# Designing a minibinder against a HAD domain-containing protein from Burkholderiales

Target sequence: MILFLDFDGVTHPFGCTIDQYFNRLNLLETWLRQQPGVNIVISSSWRVAHPFDEMQSFFSTDIQPRVIGATPIIKRDNWEQFDGEPPPTRFEREIEVTRWIAARAEPWHAWAALDDQAWLYKPFNPRVVLCDGRVGLTQRELARLDGILGLAPGLKV

Starting binder: MSWRERLREEYRRWRPYVFEALREAREYYRALKRNGTADEDDEEYFEEWMRSFANFEEFMREFDR

In silico complex, binder last:
């Protein structure tokens, strides 16, 4: 099972100070320890400027092996060509996520995305959980992920 | 370029498409309601999606100060 993980507005409030970075990560890691079948793929824009090994090191040492990759960067061959170039690709992060899944030899049946930016996904994508970016992730988002990934929070079925 | 400056530029780049995306999400949800197919989960998703768009407008206002 794969969780595609954003950082800004998820693992910490969007626009927070440096001392607040990753202040919600302990909630996620507590959940990951309860859900040992879930692996992390980083979908954050941090992956553009930060090496994978550095981003992996943000996590606790027991969780680091479960951070297995990062989504591909959509080619921005024309990044400097704002003038007269076509607009950005709609639903850009959903495309990056689906490209990561498609590149696997054995495509995953269960995945979810945890993010705060609705416009990066097709409207109402049932695999996307949107945090309040002013707060970051809470127990409510984690409970939603259990349902999407087919994880029972309690044995009801 | 600083990380904050990169975020500010990306948000300015997305701004016209965010408003179009908001309109599309509202129209999609209205169609679900008209067809009688919206359930409690769909209403919760709609509220979450609308909150994200509202947060975008607030963040843009903060970046433009």
């Amino acid at each position: 099972m794969i969780l595609f993980l954003d950082f800004d507005g998820v693992t910490h409030p969007f626009g927070c100070t440096i001392d607040q970075y990753f202040n919600r990560l302990n909630l996620l890691e507590t959940w990951l320890r309860q859900q040992p079948g879930v692996n992390i793929v980083i979908s954050s824009s941090w992956r553009v400027a930060h090496p994978f090994d550095e981003m992996q090191s943000f996590f606790s040492t027991d969780i680091q092996p479960r951070v297995i990759g990062a989504t591909p960067i959509i080619k921005r061959d024309n990044w400097e060509q704002f003038d007269g170039e076509p607009p950005p690709t709609r639903f850009e992060r959903e495309i990056e996520v689906t490209r990561w899944i498609a590149a696997r030899a054995e495509p995953w049946h269960a995945w979810a995305a945890l993010d705060d930016q609705a416009w990066l996904y097709k409207p109402f994508n049932p695999r996307v959980v949107l945090c309040d970016g002013r707060v970051g992730l809470t127990q409510r988002e984690l409970a939603r992920l259990d349902g999407i990934l087919g994880l029972a929070p309690g044995l009801k079925v | 370029m600083s990380w904050r400056e990169r975020l500010r530029e990306e948000y300015r780049r997305w701004r016209p498409y965010v408003f179009e995306a908001l309109r599309e999400a509202r129209e999609y949800y209205r169609a679900l309601k008209r067809n009688g197919t919206a359930d409690e989960d769909d209403e919760e998703y709609f509220e979450e999606w609308m909150r994200s768009f509202a947060n975008f407008e607030e963040f843009m206002r903060e970046f433009d100060r």

Every structure and binding outcome here is computed, and none has been measured.

## Mutant 1

What does W49->F, in the binder's second helix, do to the starting design?

Prediction: The mutation is advantageous, and this mutant becomes the template, the best design so far on which the next is built. W49 lay against target A118, Y121, K122, P123, F124 and L130, whereas F49 keeps only A118. Binder Y45 now reaches target P123 and L130, and binder E48 reaches L130, although Y45 and F53 lose contacts elsewhere. The smaller ring may let its neighbours settle closer.

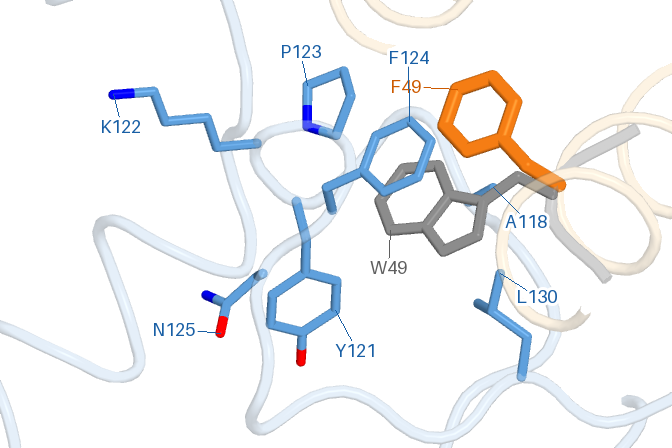
W49->F near target A118, P123 and L130, with the old side chain gray, the new one orange and target residues blue. Throughout, dashed lines are the polar contacts of just the one model drawn; only those that persist from model to model count as bonds in the text.

## Mutant 2

How does Y29->V, in the first helix, compare?

Prediction: It is severely damaging. Y29 rests against target F124, and with valine no reliable complex is modelled. A short, branched side chain probably cannot replace that contact between rings.

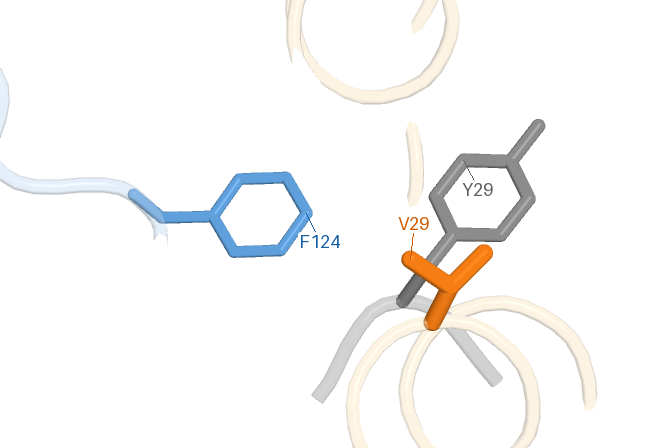
Y29->V beside target F124.

## Mutant 3

What comes of adding a hydroxyl with F49->Y?

Prediction: The addition is damaging. Y49 keeps target A118 and picks up P123, but binder Y45 loses its own contact with P123. The polar tip may sit poorly in this largely nonpolar spot.

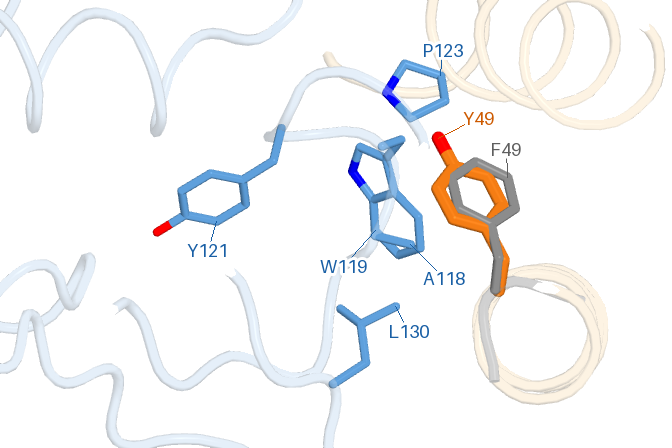
F49->Y among target A118, P123 and L130.

## Mutant 4

How does the first helix respond to A21->P?

Prediction: Proline is damaging here. It keeps alanine's contact with target W119 and adds F91. However, proline cannot donate a backbone hydrogen bond, and strain in the helix may outweigh the extra packing.

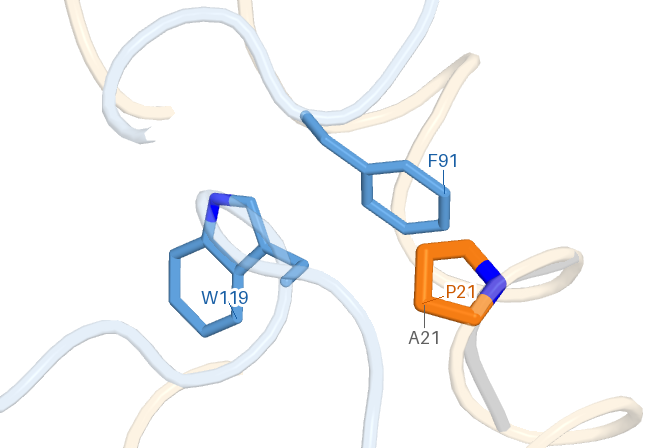
A21->P next to target F91 and W119.

## Mutant 5

What happens with E20->Q and N55->E together?

Prediction: The pair is highly damaging, leaving no dependable binding mode. Binder E20 only grazed target R90, while N55 hydrogen-bonded to target D132 and R134. Glutamate could be repelled by D132, but neither mutation is tested alone.

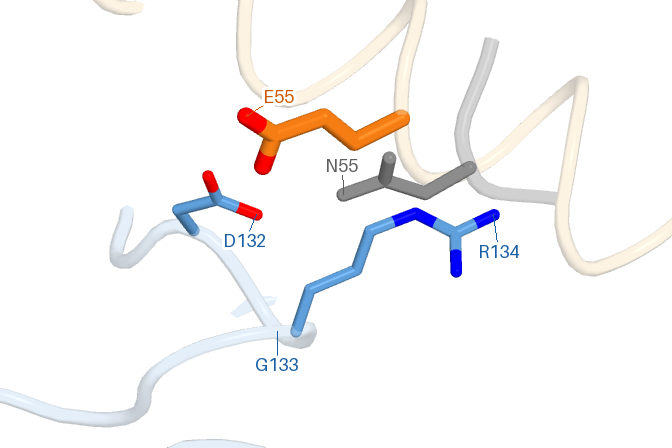
N55->E near target D132 and R134, with the mutant overlaid on the template's pose.

## Mutant 6

And L32->V combined with F49->R?

Prediction: Heavy damage follows, and the binder cannot be placed with confidence. L32 touched target F124, and F49 touched target A118. Shortening the leucine or putting a charge against a nonpolar surface could each be responsible.

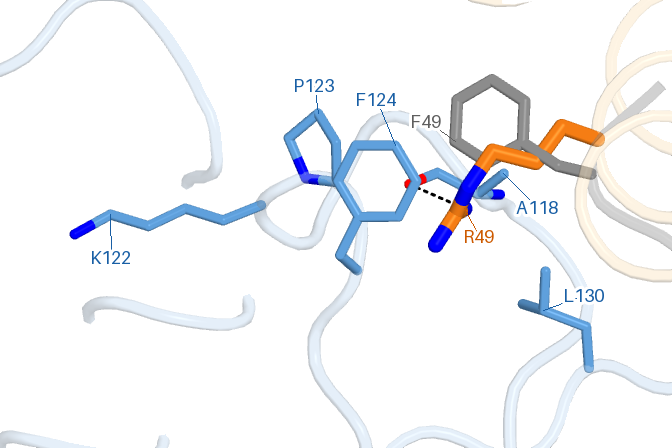
F49->R near target A118, P123 and L130.

## Mutant 7

What is the effect of removing a ring with Y28->Q?

Prediction: The mutation is tolerated, with no clear gain, so the template keeps Y28. Glutamine still lies against target F124, suggesting that a ring is optional here. Binder W14 loses target E92, and binder E58 its salt bridge to target R134, at little apparent cost.

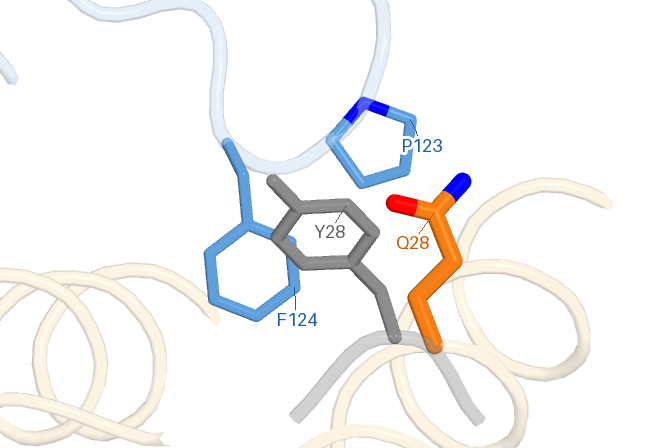
Y28->Q beside target P123 and F124.

## Mutant 8

Where do Y17->K and E24->M, both in the first helix, take the design?

Prediction: Together they are advantageous, and both enter the template. Y17 leaned on target T89 and R90; K17 hydrogen-bonds to the T89 backbone and forms a salt bridge with target E92. M24 gives up glutamate's salt bridge to R90 and packs against target F91. Each new side chain suits its partner, lysine an acid and methionine a ring, but the credit cannot be divided.

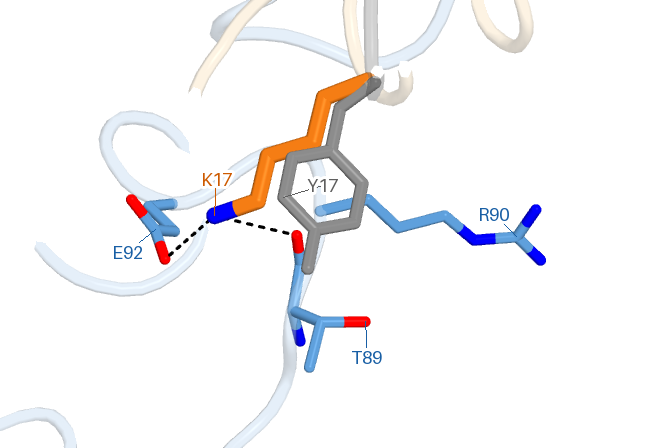
Y17->K with target T89, R90 and E92.

## Mutant 9

What about R65->Q, at the binder's C-terminus?

Prediction: This is tolerated but brings no benefit, and R65 stays. Neither side chain makes lasting contact with the target, which probably explains the indifference.

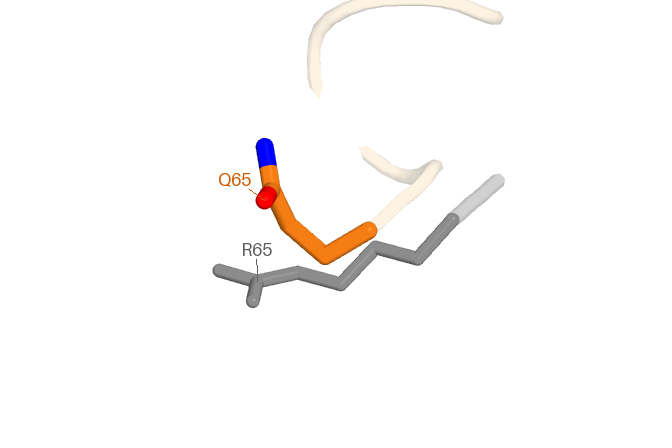
R65->Q, with no target residue near enough to draw.

## Mutant 10

How does the longer side chain of A21->M fare?

Prediction: It proves strongly damaging. Methionine adds target F91 to alanine's contact with W119, while binder L7 gains target F14 and binder Y11 a hydrogen bond to target Q117. These gains do not explain the result. Since proline also reached F91 and did worse than alanine, the space may be too tight for larger residues.

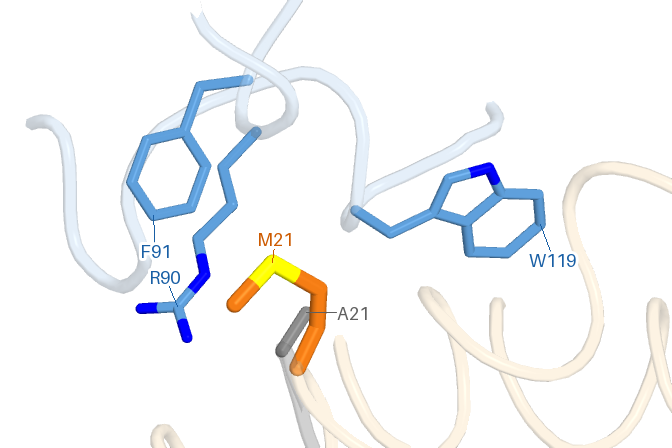
A21->M among target R90, F91 and W119.

## Mutant 11

One helical turn along, what does A25->L do?

Prediction: Leucine is very damaging, and no convincing complex emerges. A25 sits against target P123, where a bulky side chain would plausibly push the helix away.

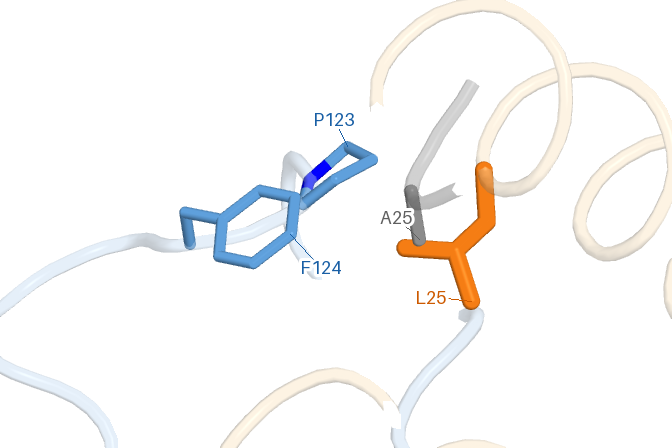
A25->L facing target P123 and F124.

## Mutant 12

And if the same position shrinks, with A25->G?

Prediction: Glycine is tolerated, though no improvement, so A25 remains. G25 only brushes target P123 and F124, while binder L32 gains F124 and binder F49 gains P123. Smallness seems to matter more here than the methyl contact itself.

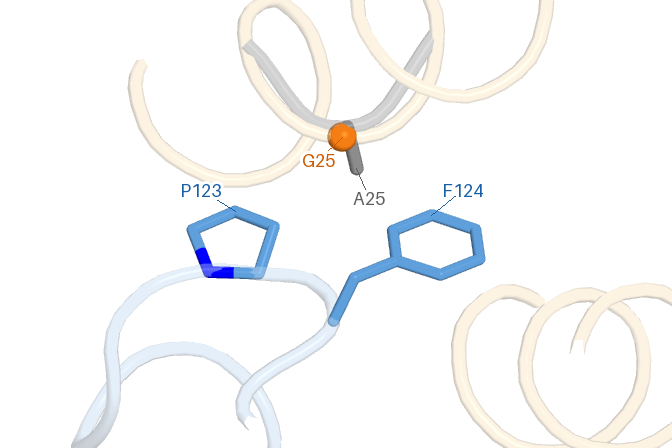
A25->G facing target P123 and F124.

## Mutant 13

What follows from the charge reversal R51->E, in the second helix?

Prediction: The reversal is severely damaging, with no trustworthy pose. R51 hydrogen-bonded to the backbone of target L130 and lay against D132, despite the like charge of target R140 nearby. Glutamate cannot donate that bond and probably repels D132, which would outweigh any attraction to R140.

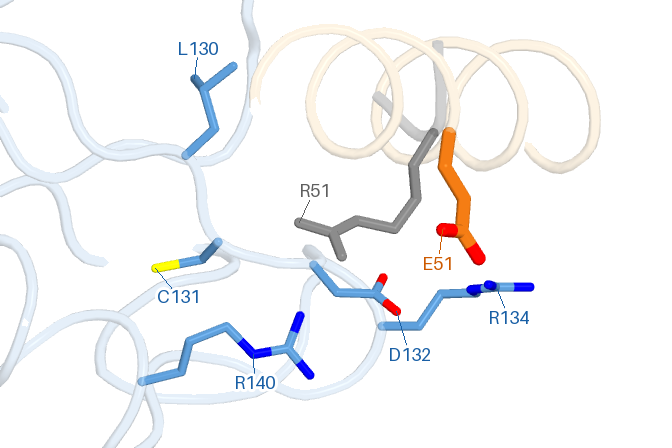
R51->E near target L130, D132 and R140, with the mutant overlaid on the template's pose.

## Mutant 14

How do V18->Y and N55->D, one in each helix, work out?

Prediction: They are highly damaging as a pair, and the binder finds no reliable placement. Tyrosine may crowd target W119, where V18 fitted. Aspartate lacks the amide with which N55 linked target D132 and R134. Both mutants with an acid at 55 do badly, but each carries another mutation, so the cause stays uncertain.

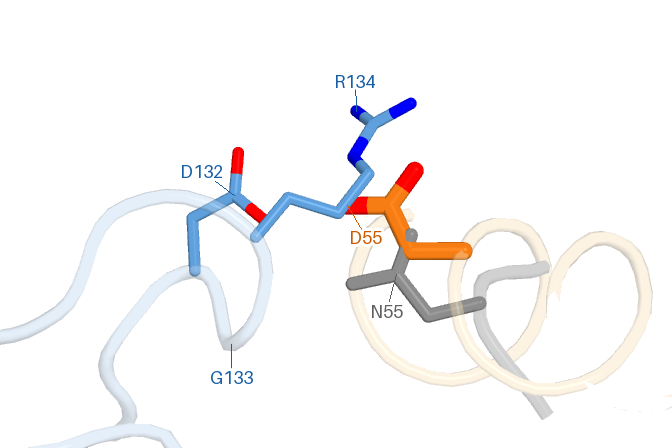
N55->D near target D132 and R134, with the mutant overlaid on the template's pose.

## Mutant 15

What if two side chains are trimmed, by A21->G and E44->A?

Prediction: The combination does serious damage. G21 loses target W119 and merely skims P123, and A44 loses glutamate's packing and salt bridge with target R144. Binder M24 gains target R90 and binder L32 gains target F124, but binder R23 comes near the like-charged R90. Either lost contact could matter, as could glycine loosening the helix.

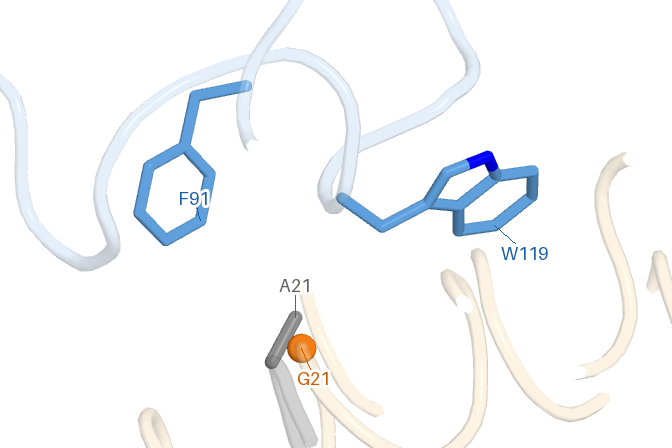
A21->G next to target F91 and W119.

## Mutant 16

How does the second helix take R51->I with F59->V?

Prediction: This is strongly damaging, and the modelled complex becomes unreliable. Isoleucine cannot supply R51's hydrogen bond to the target L130 backbone, and valine may fall short of target F14, which F59 touched. The outcome fits a need for arginine at 51 without isolating it.

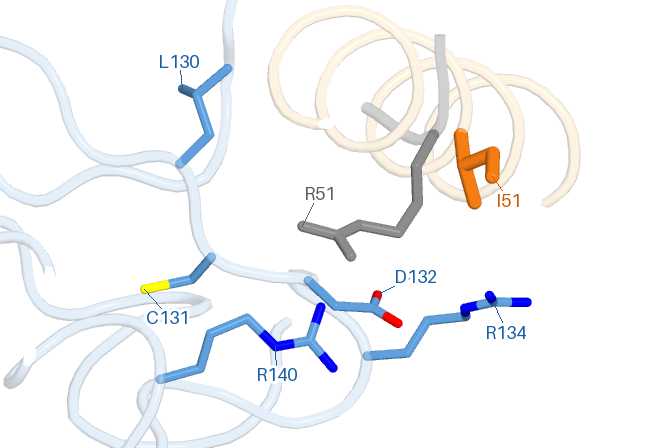
R51->I near target L130, D132 and R140, with the mutant overlaid on the template's pose.

## Mutant 17

What does shortening an acid in the first helix, E10->D, change?

Prediction: The mutation is tolerated and changes little, so E10 is kept. Neither acid engages the target consistently in this template, so length probably counts for little.

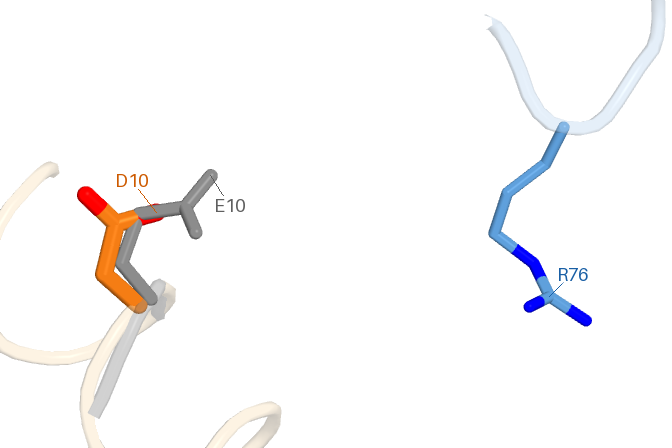
E10->D near target R76.

## Mutant 18

What results from F49->V?

Prediction: Valine is very damaging. It still touches target A118, and binder L32 and F53 gain target F124 and W119 respectively. Yet binder Y45 loses target P123, and binder E44 no longer packs against target R144. Phenylalanine beats tryptophan, tyrosine and valine here, which suggests a space sized for a plain, nonpolar ring.

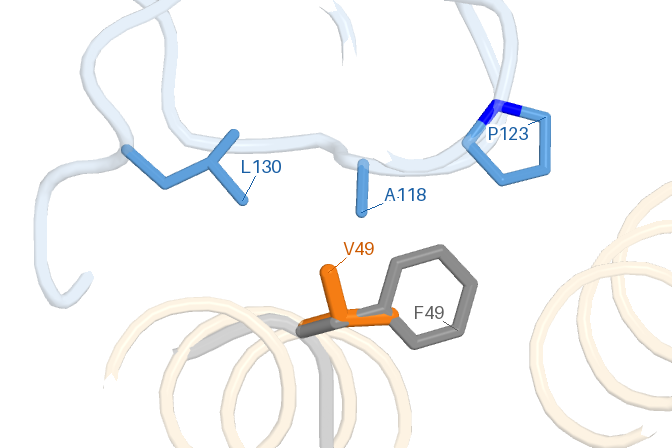
F49->V among target A118, P123 and L130.

## Mutant 19

And shortening an acid in the second helix, with E48->D?

Prediction: This mutation is advantageous and joins the template. D48 stays against target L130, while its salt bridge moves from target R144 to R140. Binder R51 gains a salt bridge with target D132 and binder F49 reaches target P123, though binder Y11 leaves target F14. Aspartate may offset R140's charge near R51, helping that arginine pair with D132.

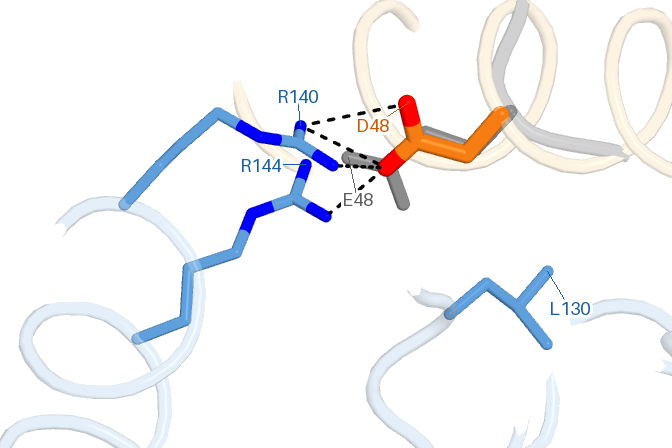
E48->D with target L130, R140 and R144.

## What this target wants from a binder

The best design is mutant 19, which carries Y17->K, E24->M, E48->D and W49->F. It is predicted to be far better than the start, with a confidently modelled interface.

Final binder: MSWRERLREEYRRWRPKVFEALRMAREYYRALKRNGTADEDDEEYFEDFMRSFANFEEFMREFDR

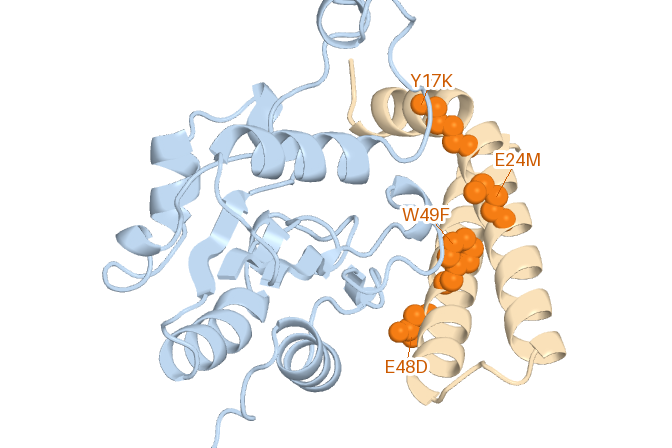
The final complex, with the target pale blue, the binder pale orange and side chains that differ from the start as orange spheres.

The predictions favor nonpolar cover for the target's exposed rings. Binder W14, V18, A21 and F56 surround target W119; binder Y28, Y29, L32, Y45 and F46 gather at target F124; and binder F59 meets target F14. Size matters within this surface: the preferred choices are alanine at 21, alanine or glycine at 25, tyrosine over valine at 29, and phenylalanine at 49. Position 28 also accepts glutamine.

Around that surface, the predictions favor matched polar partners. Binder K17 pairs with target E92 and the T89 backbone, in a gain shared with M24 against target F91. Binder E44 and D48 face the target's R140 and R144, binder R51 and N55 engage target D132, and binder S52 hydrogen-bonds to the backbone of target D116 and A118.

The predictions argue against bulk at binder positions 21 and 25, proline at 21, valine at 29 or 49, tyrosine at 49 and glutamate at 51. Acids at 55 are suspect, though seen only in double mutants, while the substitutions tried at 10 and 65 make little difference.